# Mutating a nanobody against a DUF4242 domain protein

A loop tryptophan marked this binding site on a DUF4242 domain-containing protein from Hymenobacteraceae. Alongside it ran strands bearing a second tryptophan, aliphatic side chains and several basic residues. The binder was a 122-residue nanobody, numbered here sequentially rather than by an antibody scheme.

Target sequence: MKDMQVKEFVELPLVEQIKQVQDNGRYLHSRLKGWCHISLYAMGSFYAEVWLLEHCGSIALVRTFTSQKQLDPYLQTSCLENLLQQLKP

Starting nanobody: QVQLVESGGGLVQPGGSLRLSCAASGFTFSEAALTWVRQAPGKGPEWIADIFSDGSTIRDDSTKGRFTISRDNAKNTLYLQMTSLKPEDTALYYCTALGYSEDDDDDPSPYRGPGTQVTVSS

Modelled complex:
Amino acid sequence: MKDMQVKEFVELPLVEQIKQVQDNGRYLHSRLKGWCHISLYAMGSFYAEVWLLEHCGSIALVRTFTSQKQLDPYLQTSCLENLLQQLKP
Amino acid sequence: QVQLVESGGGLVQPGGSLRLSCAASGFTFSEAALTWVRQAPGKGPEWIADIFSDGSTIRDDSTKGRFTISRDNAKNTLYLQMTSLKPEDTALYYCTALGYSEDDDDDPSPYRGPGTQVTVSS
Repeated sequence: MKDMQVKEFVELPLVEQIKQVQDNGRYLHSRLKGWCHISLYAMGSFYAEVWLLEHCGSIALVRTFTSQKQLDPYLQTSCLENLLQQLKP
Repeated sequence: QVQLVESGGGLVQPGGSLRLSCAASGFTFSEAALTWVRQAPGKGPEWIADIFSDGSTIRDDSTKGRFTISRDNAKNTLYLQMTSLKPEDTALYYCTALGYSEDDDDDPSPYRGPGTQVTVSS
């Protein structure tokens, strides 16, 4: 299987980004912010967040990042140890 | 520095029409997911309609097609066209946005405005 790079991923239309996450992403954890349910996925060389509006279930945006600093919002729950284990090589 | 400011509310008779506006600044409007929400006295918030960056929309069935959401990216403005208004539409109407601040492109956030009152009464 081919690992997609973040620069290639961000150029995809939203529908194709969602398909790539569904097909190739490894679910790590979820969090809430305001009215959004945010799901975090490992995509090999980067992370992807899928931001879903809770009231309608539709995906509003997909955000990517490569830095583990962006994982801080996920470290405030009882799932902290499980998340950290999933992120180690 | 993000601002959402609603306008266009007021008192209207049953069967009337109103067009609400939500003027936005301080974030990348064209990329944001935008929503109209209403809240009647003594009730929880009720989501009316969403419009996404690609222009697609979702409407709550409870308004039975009487309300139409739209956006004008050139004016950074979100609209709600309301028709055939009924007393049960009386509520505070406010807009929300999910998007990136112009000051911090890495951290999307949900934003909301203070709302505009719509009162439908004989």

All structures and outcomes came from comparing computer-predicted interfaces, and nothing was measured.

## Trial 1: tyrosine in place of Asp50

The binder's Asp50, in CDR2, lay against the target's His55 and hydrogen-bonded to it. With tyrosine there, predicted binding deteriorated relative to the starting design, which remained the running best. No reliable pose emerged, so crowding by the ring was only a guess.

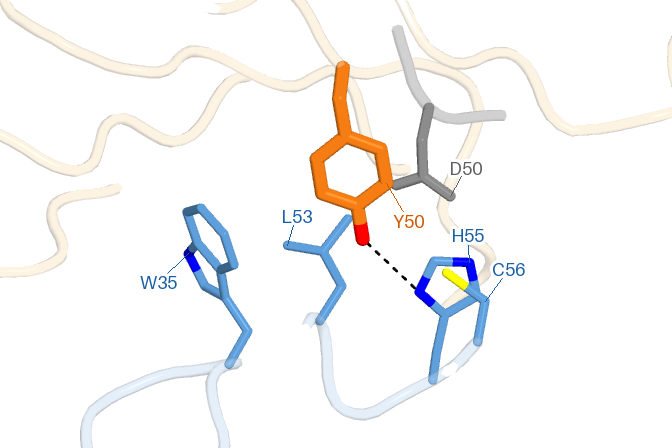
Tyrosine (orange) in place of Asp50 (gray), with target residues Trp35, Leu53, His55 and Cys56 in blue. Each close-up shows one of several predicted models, with close polar atoms joined by dashes; the text follows the consensus of the predictions, so the two can differ.

## Trial 2: valine in place of Leu98

Leu98, in CDR3, touched the target's Cys36, Trp51 and Leu61. The valine variant was expected to bind far more strongly and became the running best. Valine kept the first two partners and exchanged Leu61 for Trp35 and Ala60. Its shorter, branched side chain probably let the binder settle better into this hydrophobic patch.

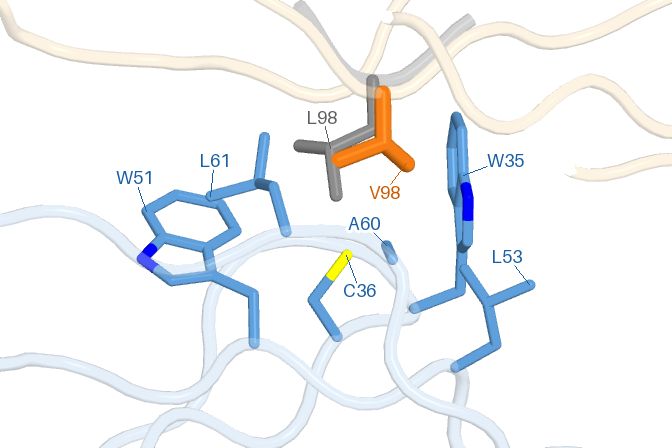
Valine in place of Leu98, with target Trp35, Cys36, Trp51, Ala60 and Leu61.

## Trial 3: tyrosine in place of Ser53

Ser53, in CDR2, had no consistent partner. With tyrosine, the binder's modelled hold was essentially unchanged, and serine stayed. The ring reached the target's Leu14, apparently too peripheral a contact to matter.

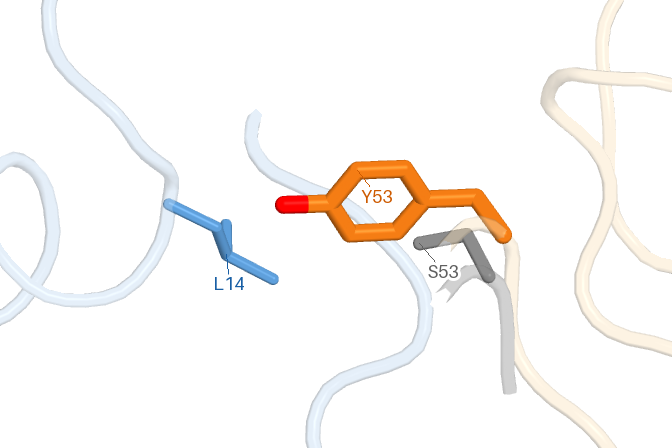
Tyrosine in place of Ser53, with target Leu14.

## Trial 4: tryptophan in place of Val98

The binder's Val98 nestled among the target's Trp35, Cys36, Trp51 and Ala60. Tryptophan brought a large decrease in predicted binding and was discarded. The complex could not be placed with confidence; presumably an indole was too big for the space.

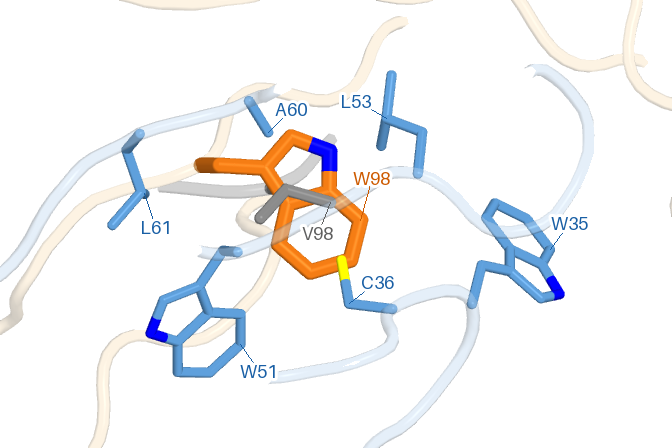
Tryptophan in place of Val98, with target Trp35, Cys36, Trp51 and Ala60.

## Trial 5: alanine in place of Gly99

Gly99, in CDR3, only grazed the target's Leu61. The alanine variant was predicted to bind about as tightly as the running best and was not kept. Alanine found no lasting contact, and a new salt bridge from binder Asp107 to target Arg31 brought no evident benefit.

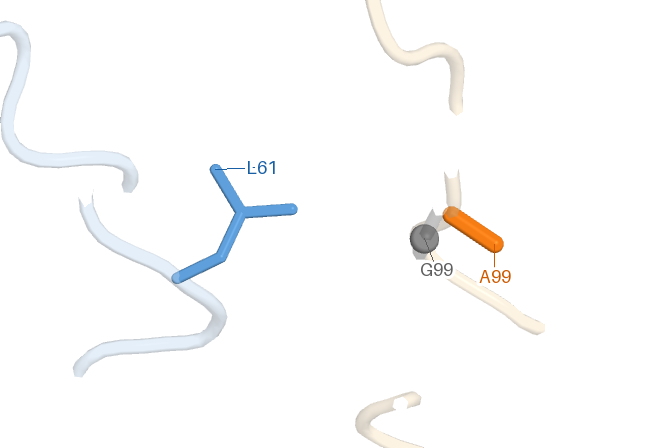
Alanine in place of Gly99, with target Leu61.

## Trial 6: serine in place of Asp50, glutamate in place of Tyr100

The binder's Asp50 engaged target His55, while Tyr100 in CDR3 brushed target Leu61, Val62 and Arg63. The double mutant's affinity was estimated to be far lower than that of the running best, so both mutations were dropped.

Serine kept the hydrogen bond to His55 but lost the packing, and glutamate made only glancing contacts. The binder's Asp106 lost its backbone hydrogen bond to Arg63, while its Asp107 gained target Arg31. This trial alone could not apportion the loss.

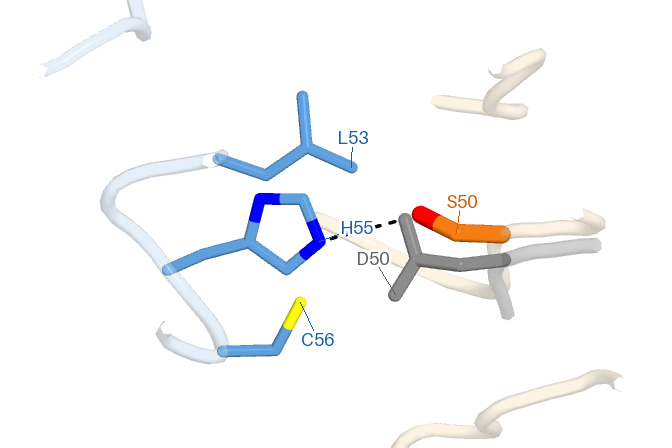
Serine in place of Asp50, with target Leu53, His55 and Cys56.

## Trial 7: glutamine in place of Gly99

The binder's Gly99 lay just within reach of target Leu61. With glutamine, predicted binding deteriorated sharply, and glycine stayed. Glutamine hardly engaged Leu61, and binder Pro108 lost its contact with that residue, although binder Asp107 again reached target Arg31. Since alanine had been tolerated, the larger side chain may have displaced the loop.

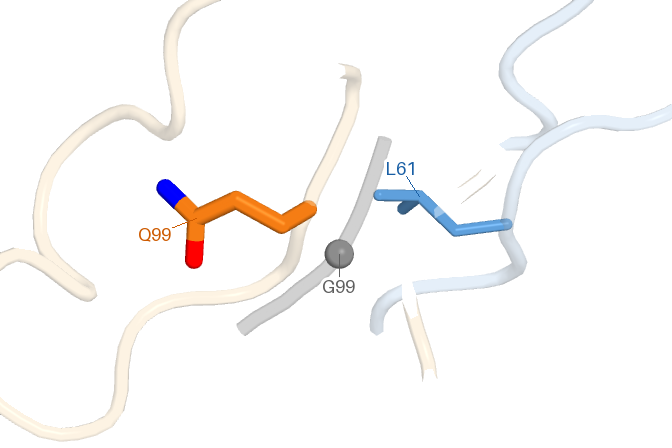
Glutamine in place of Gly99, with target Leu61.

## Trial 8: glutamine in place of Ile58, leucine in place of Val98

Ile58, in CDR2, rested on target Cys56, and binder Val98 touched both tryptophans of the site. This variant was expected to bind more weakly than the running best and was set aside.

Glutamine kept Cys56 and added a hydrogen bond to target Ser58, while binder Phe52 picked up target Ala60. Leucine resumed its original contacts, giving up target Trp35 and Ala60. Trial 2 made leucine the likelier cause, leaving glutamine's own effect unknown.

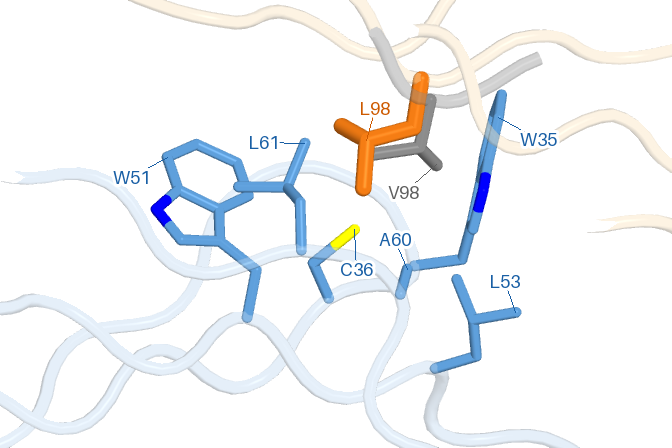
Leucine in place of Val98, with target Trp35, Cys36, Trp51, Ala60 and Leu61.

## Trial 9: methionine in place of Tyr100

The binder's Tyr100 skimmed the target strand from Leu61 to Arg63. With methionine, the predicted hold stayed about the same, and tyrosine was retained. Methionine settled against Leu61 and Arg63, and the binder's Asp107 and Pro110 gained target Arg31 and Cys36, respectively. The contacts did not explain why these additions failed to help.

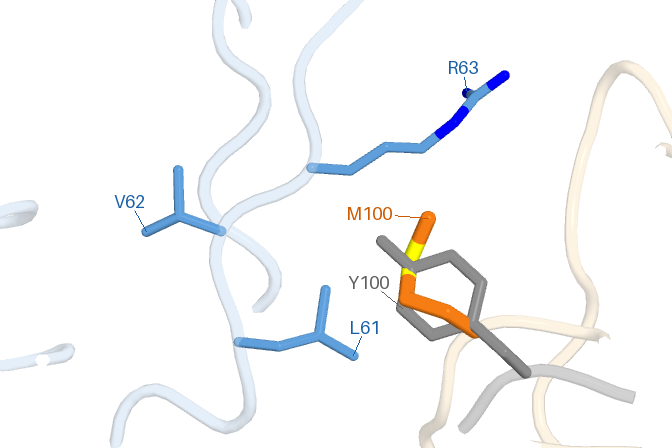
Methionine in place of Tyr100, with target Leu61, Val62 and Arg63.

## Trial 10: tyrosine in place of Ala33

Ala33, in CDR1, sat against target Ala60. Tyrosine produced a decrease in computed binding and was rejected. The ring added target Leu53, but binder Phe52 lost that partner and binder Asp50 lost target His55 altogether. The bulk seemed to rearrange its neighbours, and new contacts from the binder's Trp47 and Phe52 did not compensate.

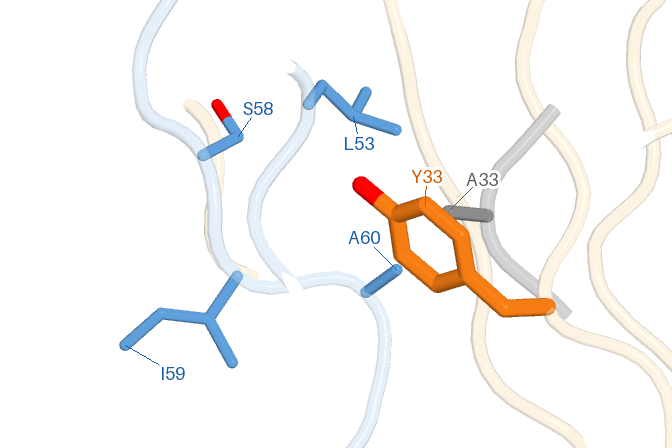
Tyrosine in place of Ala33, with target Leu53, Ser58, Ile59 and Ala60.

## Trial 11: isoleucine in place of Val98, phenylalanine in place of Tyr100

In CDR3, Val98 occupied the hydrophobic patch and Tyr100 lightly touched the adjoining target strand. The variant was predicted to bind less tightly than the running best and was not adopted. Isoleucine kept valine's partners, and phenylalanine leaned on target Arg63. Neither contact pattern pointed to a cause.

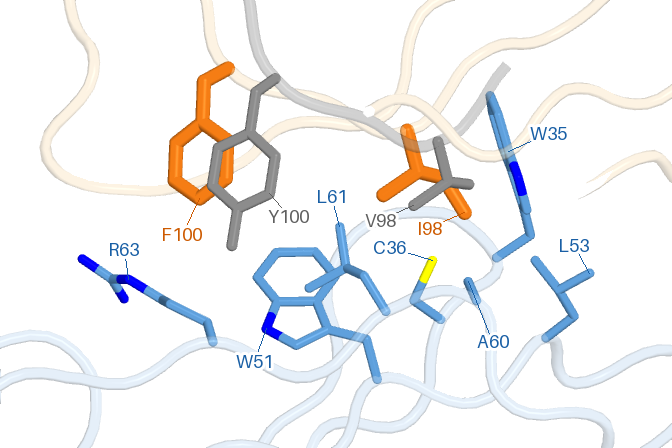
Isoleucine in place of Val98 and phenylalanine in place of Tyr100, with target Trp35, Trp51, Leu61 and Arg63.

## Trial 12: leucine in place of Pro108

Pro108, in CDR3, contacted the target's Trp51, Leu61 and Arg63 and made a backbone hydrogen bond to its Lys33. The leucine variant's estimated affinity was close to that of the running best, so proline stayed. Leucine preserved the packing without the hydrogen bond, and binder Phe52 gained target Ala60. Nonpolar contact seemed to be this position's main job.

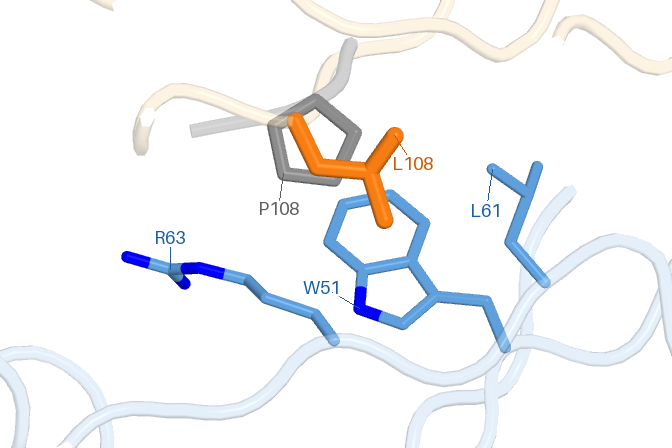
Leucine in place of Pro108, with target Trp51, Leu61 and Arg63.

## Trial 13: glutamate in place of Tyr100

The binder's Tyr100, in loose contact with target Leu61, Val62 and Arg63, was now mutated to glutamate alone. Expected binding was on par with the running best, which stood.

Glutamate lay against Leu61 and Arg63. As in trial 6, binder Asp107 gained target Arg31 and binder Asp106 lost Arg63; binder Ser109 also switched to a backbone bond with target Lys33. This suggested that the large loss in trial 6 came from serine at position 50, alone or in combination.

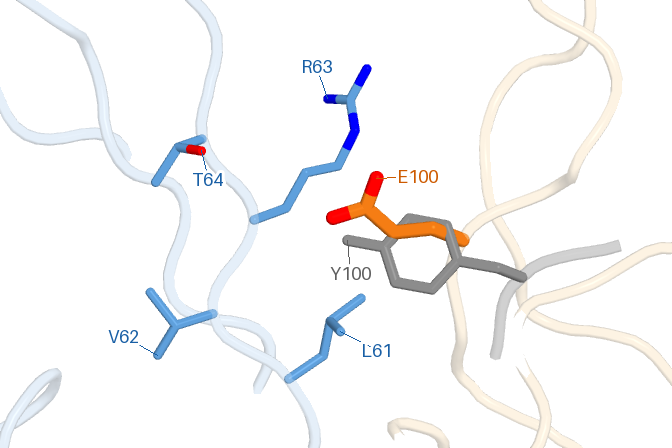
Glutamate in place of Tyr100, with target Leu61, Val62, Arg63 and Thr64.

## Trial 14: tryptophan in place of Ala33

The binder's small Ala33 abutted target Ala60. With tryptophan, the modelled hold loosened greatly, and alanine stayed. There was no trustworthy pose to inspect, but the trend from tyrosine to tryptophan suggested too little room.

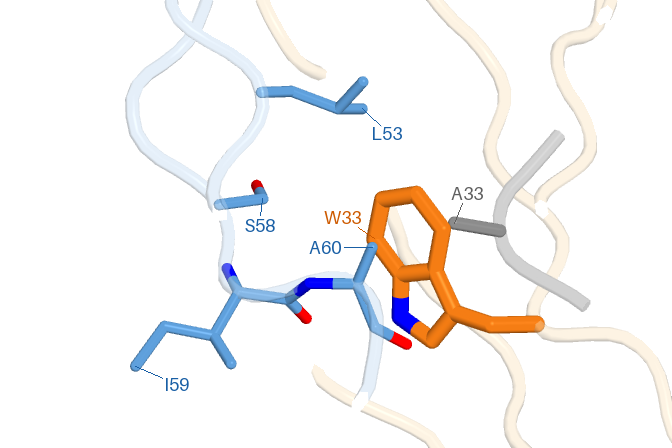
Tryptophan in place of Ala33, with target Leu53, Ser58, Ile59 and Ala60.

## Trial 15: isoleucine in place of Val98

The binder's Val98 contacted target Trp35, Cys36, Trp51 and Ala60. Isoleucine alone gave a decrease in predicted binding, so valine remained. The partners were unchanged and offered no explanation. Still, leucine, isoleucine and tryptophan had all trailed valine, which implied a tight size limit.

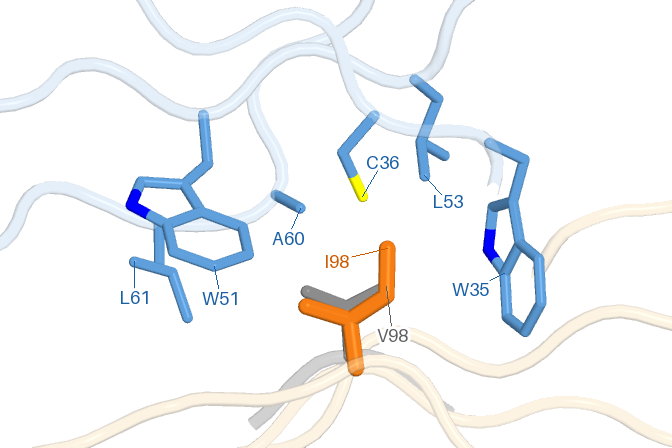
Isoleucine in place of Val98, with target Trp35, Cys36, Trp51 and Ala60.

## Trial 16: glycine in place of Ser109, leucine in place of Tyr111

In CDR3, Ser109 hydrogen-bonded to target Lys33, and Tyr111 grazed target Trp35. This variant was predicted to bind more tightly than the running best, and both mutations were carried forward.

Glycine bonded to Lys33 through its backbone, while leucine remained marginal. Binder Tyr100 now settled onto target Leu61 and Val62, hydrogen-bonding to the latter's backbone. Binder Val98 lost target Cys36, and binder Pro108 lost its bond to Lys33. The loop may have reseated, but neither mutation could be credited alone.

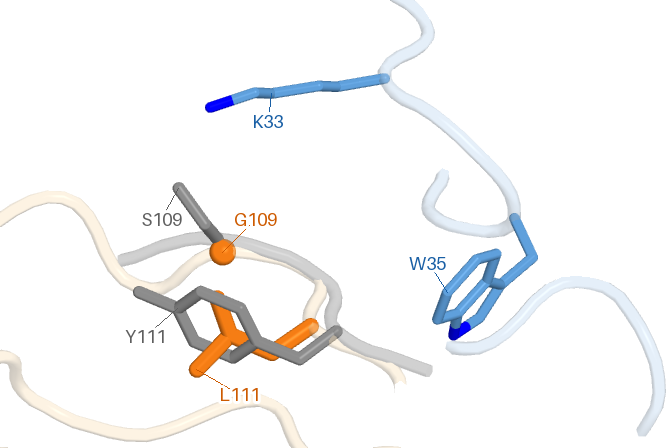
Glycine in place of Ser109 and leucine in place of Tyr111, with target Lys33 and Trp35.

## Trial 17: glutamate in place of Asp107

Asp107, in CDR3, formed a salt bridge with target Lys33. The glutamate variant's affinity was estimated to be higher than that of the running best, and it was kept.

Glutamate bridged the target's Arg31, Lys33 and Arg63 and lay against its Trp51. The extra methylene probably brought the whole basic cluster within reach. That apparently outweighed the nearby like charge of target Glu49 and the loss of binder Asp106's backbone bond to Arg63.

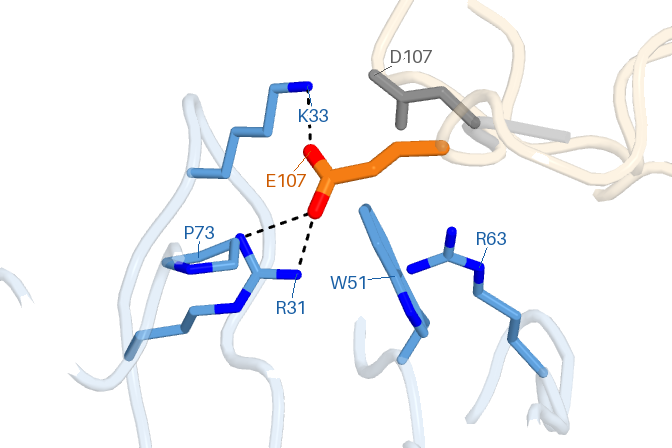
Glutamate in place of Asp107, with target Arg31, Lys33, Trp51 and Arg63.

## The final design

The best design carried valine in place of Leu98, glutamate in place of Asp107, glycine in place of Ser109 and leucine in place of Tyr111. Its interface was confidently modelled, and its predicted binding was far stronger than that of the starting nanobody.

Final sequence: QVQLVESGGGLVQPGGSLRLSCAASGFTFSEAALTWVRQAPGKGPEWIADIFSDGSTIRDDSTKGRFTISRDNAKNTLYLQMTSLKPEDTALYYCTAVGYSEDDDDEPGPLRGPGTQVTVSS

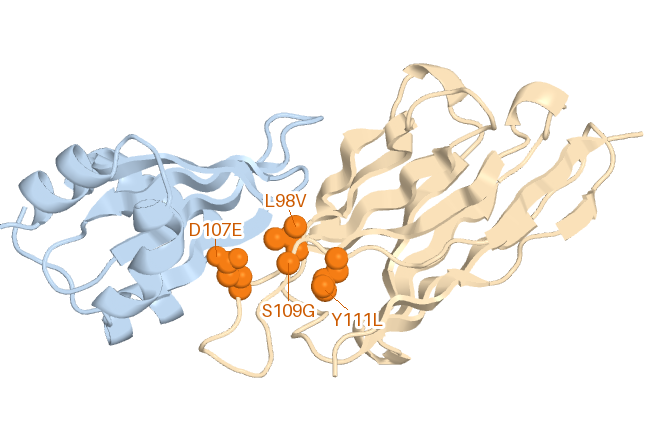
The final complex, with the target pale blue, the binder pale orange and the mutated side chains as orange spheres.

## What this target wants from a binder

The predictions favored a compact hydrophobic side chain at binder position 98, where valine finished against target Trp51, Ala60 and Leu61. At 107 they favored an acid long enough to span target Arg31, Lys33 and Arg63. Nonpolar proline or leucine suited 108, and Gly109 with Leu111 helped as a pair.

Around this core, the binder's Trp47, Thr96, Pro110 and Arg112 contacted target Trp35, while its Phe52 and Ile58 covered target Leu53, Ser58 and Cys56; none of these positions was varied. The predictions also favored keeping aspartate at binder position 50, facing target His55, and small residues at 33 and 99.

They argued against aromatic bulk at 33 or 50, glutamine at 99, and every residue tried at 98 that was larger than valine. Extra contacts from substitutions at 53 or 100 brought no predicted gain by themselves.